Researcher: The target is bacterial phosphopantetheine adenylyltransferase: MVSKQKEHVRTIAVYPGSFDPIHNGHIDVVRRSVQLFDEVIVAVTYNPHKDSALFTPDERVEMIHEVVQDLEPRARVDKFSGLTVDYCERIGARVIIRSLRAVTDFDYELQMANMNKQMRPGVETIFLPANPKLFFTASRLIKEVAGYGQRVPDLVPESVMNRLRRKLRIE

The starting nanobody, numbered sequentially along its chain, is: QLQLVESGGGLVQAGGSMRLSCAASGSISGYYMGWHRQAPGKQRELVAAIVNSVTQYDDSVKGRFTISRDNTKNTVYLQMNSLKVEDTAVYYCARLGVDIDDDDYYWGQGTQVTVSS

Structure prediction before any mutation:
């Protein structure tokens, strides 16, 4: 017999991104999201046809796992290719988490959310405003600054900084 | 690095038609592709977007503009019919990634469309 009331419906949310690399802005979103959902999957996206990322998908998964392991079992790490909404359908996730930062083009994010809803009506998109201290953080900027030999200690965890230095052959 | 090159712009009389093309230097399959425009003194605005067979349009162009793609040529098109002076703008092609700040988001250089009365 199904209960007359579902007291709790398990909700799985997907936080998709390239995460090349993961940074403190991403980690902030994950920490806040695990307080809102039963499970948050930090999901590395990649393009199998062409991928110009600094880190491989597997390296990105490892780096994320290293920095969110204190949030297990509510945070998980995965990778996928193709459309996020198709991934959500495959794993039974009903929510896509997006972050809003100063450079976010909200019209673009809204349009993507609308198209995703049209393709998969059972998947909703939510937007989390970035922490003000991390509002201008971007993986592209971090890679550029690190590539010039500059340190970025307030933007990434030390484990990520160490992987950046090794990948870029700095020190 | 992906490059997007727009073409097909120019001068057209109101009521006329024009087709814009956006040639990509790499694959566009499985990506959200879009056309945006920016009129002088105004913010850039989304005009149309496509992923697979799903399309979306700004209300101001519905019924007049059609976005399409040819994945074998890595090209996106914008067919613009019943053009109005208000459609005058620089039109930009974009490939939208999942994460706009992480290198998967690309813009073209733009092509001017001028609609004369």
């Amino acid at each position: 017999m199904v209960s007359k009331q579902k007291e709790h419906v398990r909700t799985i949310a997907v936080y998709p991104g390239s995460f090349d690399p993961i940074h403190n802005g991403h980690i902030d979103v994950v920490r806040r999201s695990v307080q809102l959902f039963d499970e948050v999957i930090v999901a590395v996206t990649y393009n199998p046809h062409k991928d110009s990322a600094l880190f491989t998908p597997d390296e990105r998964v490892e780096m994320i796992h290293e920095v969110v392991q204190d949030l297990e079992p509510r945070a998980r790490v995965d990778k996928f290719s193709g459309l996020t909404v198709d991934y959500c359908e495959r794993i039974g996730a009903r929510v896509i988490i997006r972050s809003l930062r100063a450079v976010t083009d909200f019209d673009y994010e809204l349009q993507m959310a609308n198209m995703n809803k049209q393709m998969r009506p059972g998947v909703e998109t939510i937007f989390l405003p970035a922490n003000p201290k991390l509002f201008f953080t971007a993986s592209r900027l971090i890679k550029e600054v690190a590539g010039y030999g500059q340190r970025v200690p307030d933007l990434v965890p030390e484990s990520v900084m160490n992987r950046l230095r090794r990948k870029l052959r700095i020190e | 690095q992906l490059q997007l090159v727009e073409s097909g712009g120019g001068l057209v009389q109101a009521g006329g038609s024009m087709r814009l093309s956006c040639a990509a230097s790499g694959s566009i399959s499985g990506y959200y592709m879009g056309w945006h425009r920016q009129a002088p003194g105004k913010q850039r605005e989304l005009v149309a977007a496509i992923v697979n067979s799903v399309t979306q349009y700004d209300d101001s162009v519905k019924g007049r503009f059609t976005i399409s793609r040819d994945n074998t040529k890595n090209t996106v098109y914008l067919q613009m019919n019943s053009l109005k002076v208000e459609d005058t703008a620089v039109y930009y092609c974009a490939r939208l990634g999942v994460d706009i700040d992480d290198d998967d988001y690309y813009w073209g250089q733009g092509t001017q469309v001028t609609v004369s009365s």

Modeller: Every structure and binding outcome here comes from computational prediction, not measurement.

Researcher: The first trial is p.Gln56Leu. In the binder's CDR2, Gln56 rests against target Gln111 and Met115 and hydrogen-bonds to Gln118. What happens?

Modeller: The change is predicted to be harmful. No reliable pose emerges, but leucine cannot make that hydrogen bond, which may be the cost.

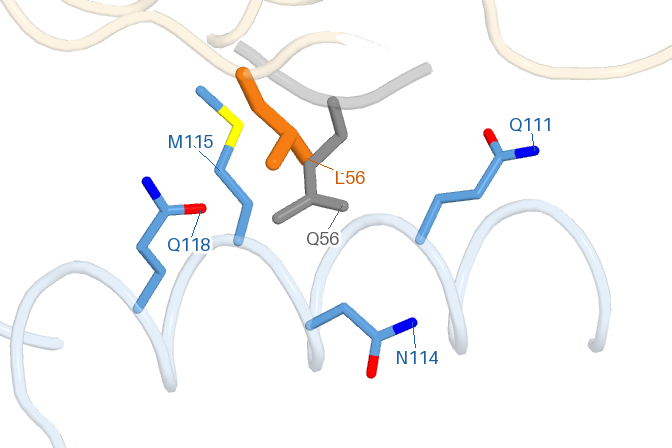
The p.Gln56Leu close-up shows the old side chain in gray, the new in orange, and target Gln111, Met115 and Gln118 in blue. Each close-up shows one of several predicted models, with close polar atoms joined by dashes; the description keeps to bonds found in a majority of the models.

Researcher: And p.Gln56Met, replacing the same contacts?

Modeller: It too is predicted to be harmful, with an uncertain pose. Methionine has roughly glutamine's reach, so both results suggest the polar amide matters. Gln56 stays.

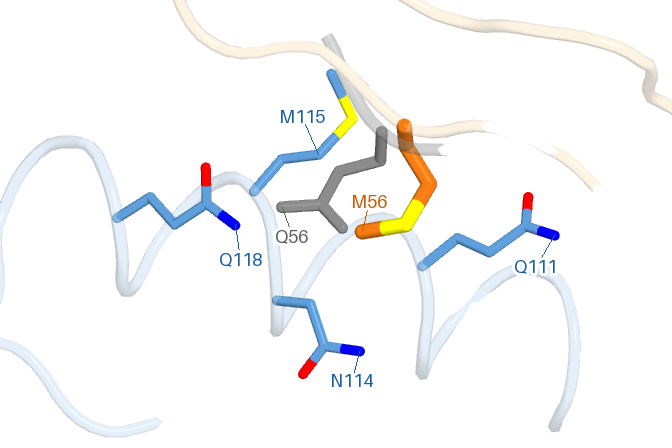
Target Gln111, Met115 and Gln118 surround p.Gln56Met.

Researcher: In CDR3, Asp99 only grazes target Gly17, Ser18, His26, Arg98 and Arg101. What about p.Asp99Glu?

Modeller: It is predicted to be harmless but no improvement, so Asp99 remains. The new contacts are unclear, though keeping the charge may explain the tolerance.

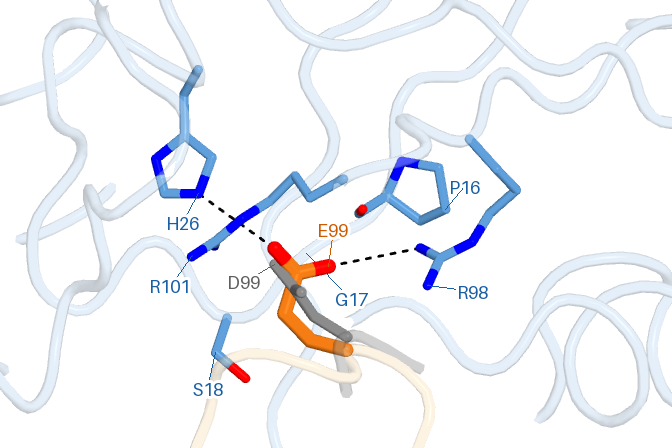
Here p.Asp99Glu appears with target Ser18, His26, Arg98 and Arg101.

Researcher: Binder Asp103 forms a salt bridge with target Lys143, near the target's negatively charged Asp20. How does p.Asp103Glu fare?

Modeller: The predicted effect is neutral, and the parent sequence stands. Glutamate keeps both the salt bridge and the like-charged neighbour, apparently leaving the balance unchanged.

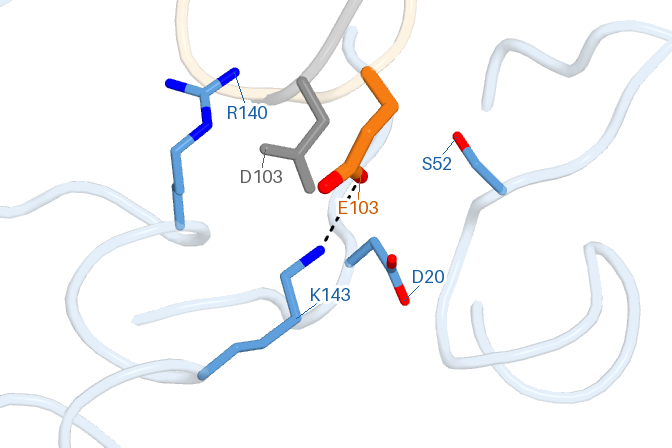
Target Asp20 and Lys143 are drawn beside p.Asp103Glu.

Researcher: Next is p.Tyr32Thr in CDR1. The tyrosine lies against target Met112 and Met115 and hydrogen-bonds to Asn116.

Modeller: This is predicted to be harmful. The variant cannot be placed confidently, but threonine is probably too short to reach those partners.

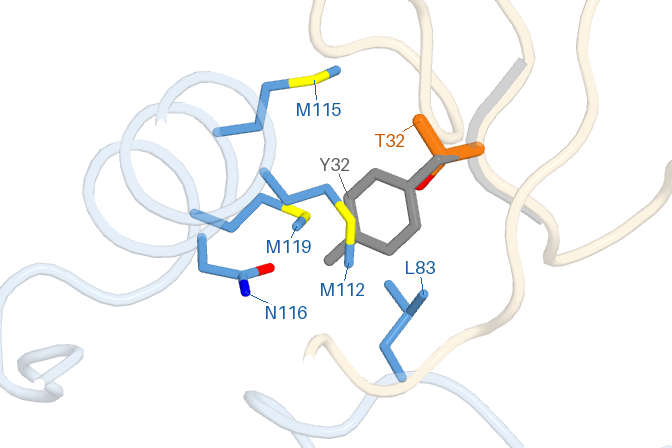
The p.Tyr32Thr variant is laid onto the earlier pose, beside target Met112, Met115 and Asn116.

Researcher: What about p.Tyr32Phe against that same patch?

Modeller: Again the prediction is harmful, without a dependable pose. Only the hydroxyl is removed, which hints that its bond to target Asn116 matters.

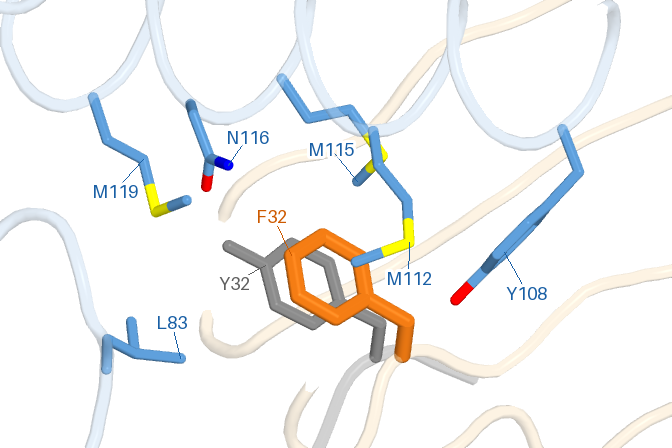
This view shows p.Tyr32Phe with target Met112, Met115 and Asn116.

Researcher: CDR3's Leu96 leans on target Tyr108. What does p.Leu96Phe do?

Modeller: It is predicted to be harmless, with no gain, so Leu96 stays. The ring contacts target Met112 instead, plausibly trading one hydrophobic contact for another.

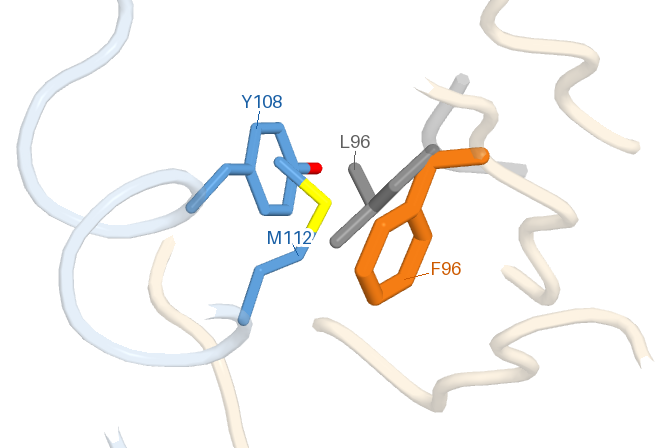
Target Tyr108 and Met112 accompany p.Leu96Phe.

Researcher: In CDR1, Tyr31 just brushes target Asn47 and Lys50. And p.Tyr31Ser?

Modeller: That change is predicted to be harmful. Such light contacts do not explain the result, and the variant's placement is uncertain.

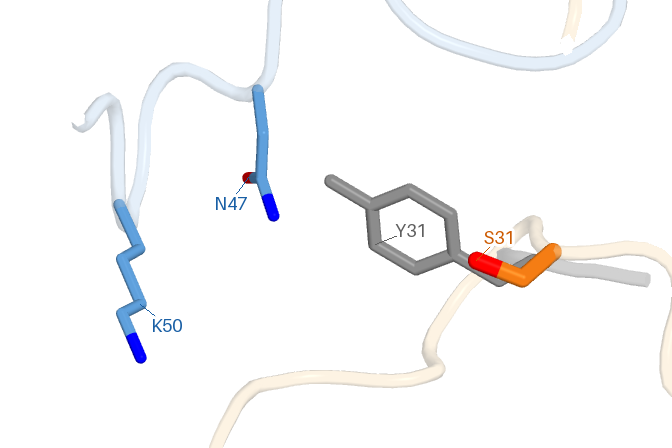
Here p.Tyr31Ser is drawn with target Asn47 and Lys50.

Researcher: CDR3's Ile100 has only marginal contact with target Arg98, Asp105 and Glu109. How does p.Ile100Gln do?

Modeller: It is predicted to be helpful and enters the parent sequence. Gln100 settles against target Arg98 and Ser99, hydrogen-bonding to Glu109 and the Ser99 backbone. Binder Asp101 also gains a hydrogen bond to target His26. An amide probably suits these polar surroundings better than a hydrocarbon.

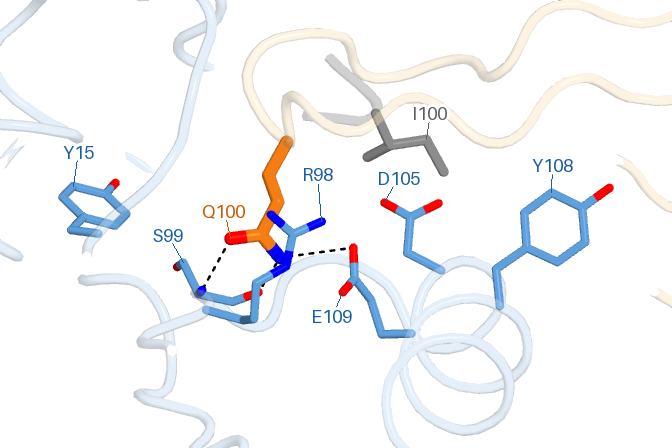
Target Arg98, Ser99 and Glu109 are shown around p.Ile100Gln.

Researcher: In this parent sequence, binder Tyr31 hydrogen-bonds to target Asn47. What follows from p.Tyr31Gly?

Modeller: It is predicted to be very harmful, and no trustworthy pose results. Glycine removes the bonding side chain and may loosen the loop. Together with serine's result, this suggests that small residues cannot stand in for this tyrosine.

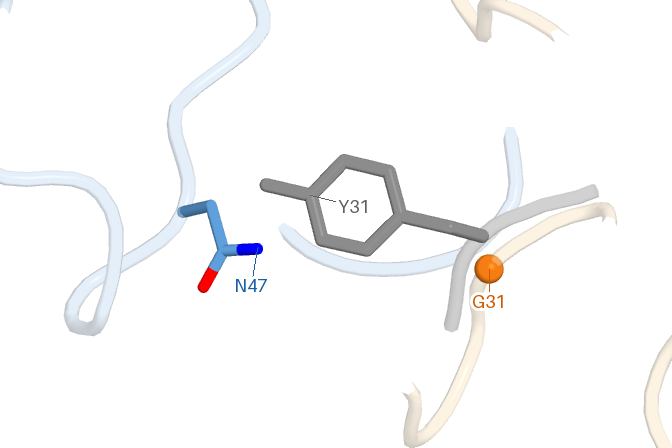
Target Asn47 appears beside p.Tyr31Gly.

Researcher: Next, p.Gln100Glu replaces the amide that bonds to target Glu109 and the Ser99 backbone.

Modeller: The prediction is harmful, so Gln100 stays. Glu100 keeps the contacts with target Arg98 and Ser99 and adds hydrogen bonds to Tyr15, Ser99 and, through its own backbone, Arg101. Its bond to target Glu109 disappears, although binder Tyr105 gains one there. Placing an acid near that glutamate may cost more than the extra bonds repay.

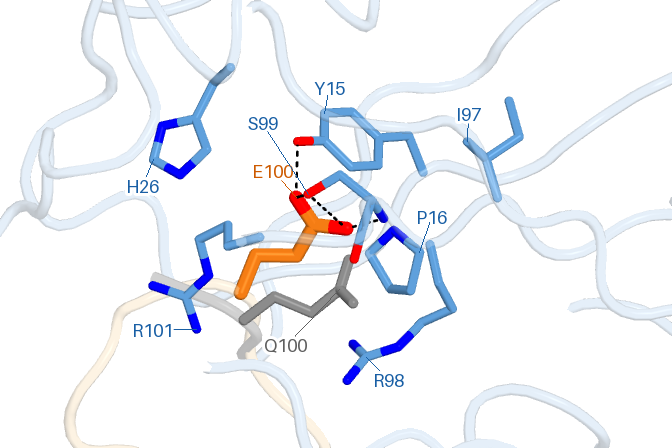
This view shows p.Gln100Glu among target Tyr15, Arg98, Ser99 and Arg101.

Researcher: CDR3's Val98 hydrogen-bonds through its backbone to target Arg98. What about p.Val98Glu?

Modeller: This is predicted to be helpful and is carried forward. Binder Glu98 keeps the backbone bond, adds a hydrogen bond to target Thr84 and rests against Met112. A longer, polar side chain seems to reach a partner that valine cannot.

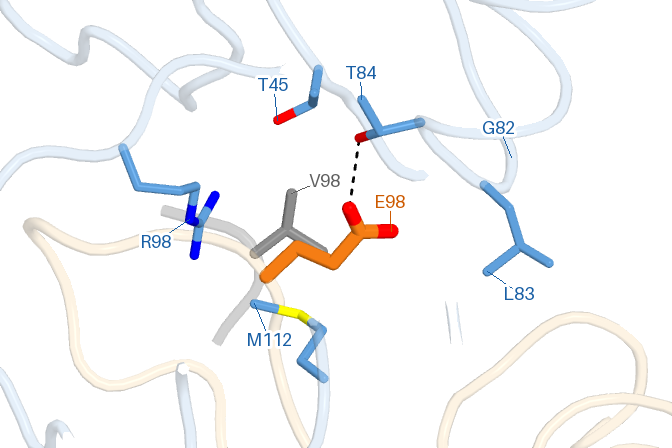
Target Thr84, Arg98 and Met112 frame p.Val98Glu.

Researcher: Also in CDR3, Tyr105 sits against target Tyr108. How does p.Tyr105Lys fare?

Modeller: Predicted to be helpful, it joins the parent sequence. Lysine still lies against target Tyr108, while packing is lost between binder Glu98 and target Met112, and between binder Asp99 and target Ser18. These contacts do not account for the gain.

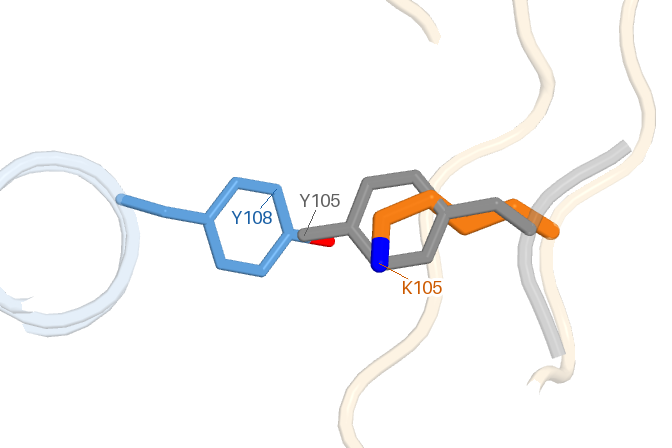
Here p.Tyr105Lys is shown beside target Tyr108.

Researcher: Binder Tyr32 now touches target Leu83, Met112, Met115 and Met119, and still bonds to Asn116. And p.Tyr32Leu?

Modeller: It is predicted to be harmful. Leucine retains only target Met112, which binder Glu98 also touches again. All three replacements fit the idea that this position needs both ring and hydroxyl.

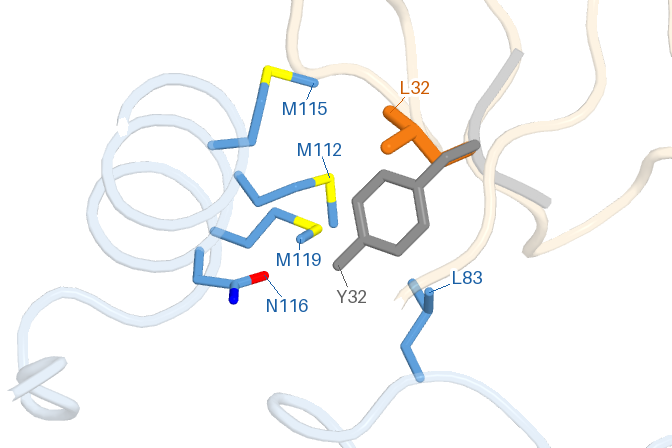
Target Leu83, Met112, Met115, Asn116 and Met119 are drawn around p.Tyr32Leu.

Researcher: CDR3's Asp101 forms a salt bridge with target Arg101 and hydrogen-bonds to His23, His26 and the backbone of Ser139, a residue it also rests against. Its own backbone bonds to target Arg140. What does p.Asp101Asn do?

Modeller: The change is predicted to be severely harmful. Asparagine has only a hydrogen bond to target Arg101. Binder Asp102 also loses its hydrogen bond to target Ser18, its salt bridge with Lys143 and its proximity to Asp20. The negative charge probably anchors this stretch of loop.

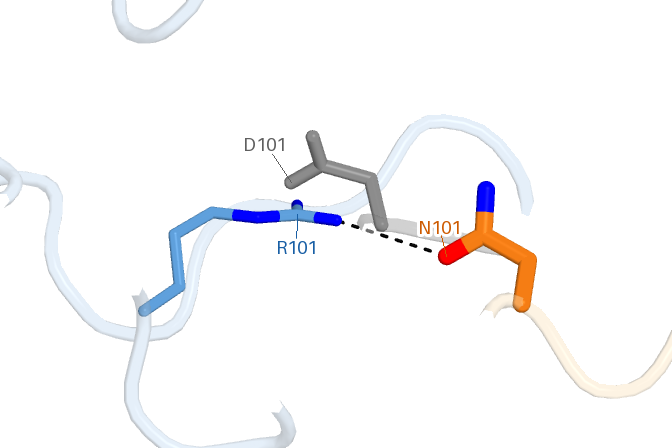
For p.Asp101Asn, the old binder is laid onto the new pose beside target Arg101.

Researcher: Binder Glu98 hydrogen-bonds to both the side chain and backbone of target Thr84, and through its own backbone to Arg98. What about p.Glu98Asn?

Modeller: It is predicted to be strongly harmful. Only the backbone bond to target Arg98 survives there, although binder Asp99 regains packing with target Ser18 and binder Gln100 adds a bond to target Ser99. Shorter and uncharged, asparagine apparently cannot engage target Thr84.

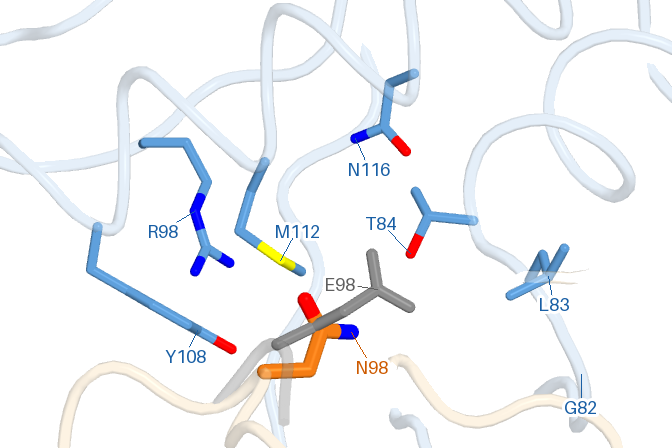
This view shows p.Glu98Asn with target Thr84 and Arg98.

Researcher: And p.Glu98Ser, starting from those same bonds?

Modeller: It is also predicted to be very harmful, so Glu98 stays. Again only the backbone bond to target Arg98 remains. Valine, asparagine and serine all miss target Thr84, suggesting that glutamate's reach, charge or both matter.

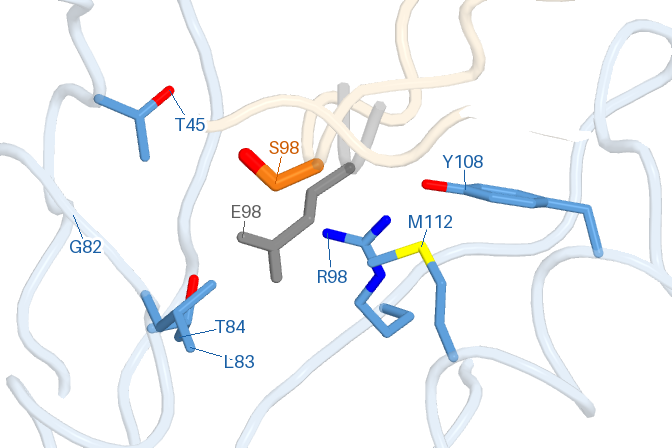
Target Thr84 and Arg98 appear with p.Glu98Ser.

Researcher: Which design is best overall?

Modeller: The one carrying p.Val98Glu + p.Ile100Gln + p.Tyr105Lys is predicted to bind far better than the start, with moderate confidence in its modelled interface. Its sequence is: QLQLVESGGGLVQAGGSMRLSCAASGSISGYYMGWHRQAPGKQRELVAAIVNSVTQYDDSVKGRFTISRDNTKNTVYLQMNSLKVEDTAVYYCARLGEDQDDDDKYWGQGTQVTVSS

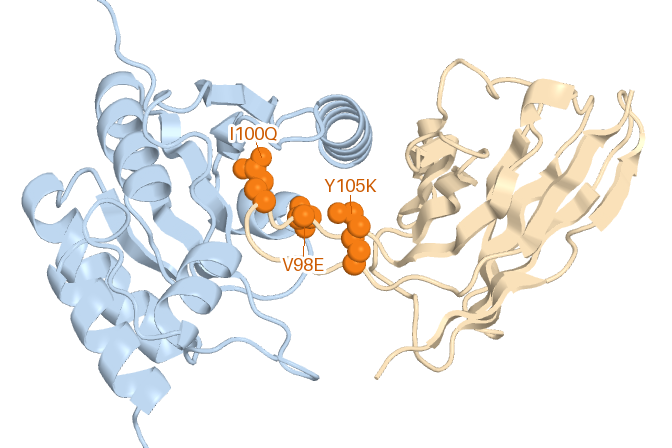
The whole final complex shows the target in pale blue and the binder in pale orange, with side chains that differ from the start as orange spheres.

Researcher: What does this target want from a binder?

Modeller: The predictions favor a polar, largely acidic CDR3. That means a long acid at binder position 98 for target Thr84, a neutral amide at 100 for target Ser99 and Glu109, and aspartate at 101 for target His23, His26 and Arg101. In the final model, binder Asp99 bonds to target Ser18, and binder Asp102 pairs with target Lys143. Against target Tyr108, lysine is preferred to tyrosine at binder position 105, for unclear reasons, while position 96 accepts leucine or phenylalanine.

On the target's methionine-rich helix, they favor binder Tyr32 and Gln56, alongside hydrophobic contacts from the untested Ala49, Val51 and Val54. They disfavor shrinking binder Tyr31, removing Tyr32's ring or hydroxyl, making position 56 hydrophobic, putting short neutral residues at 98, neutralizing Asp101, or placing an acid at 100.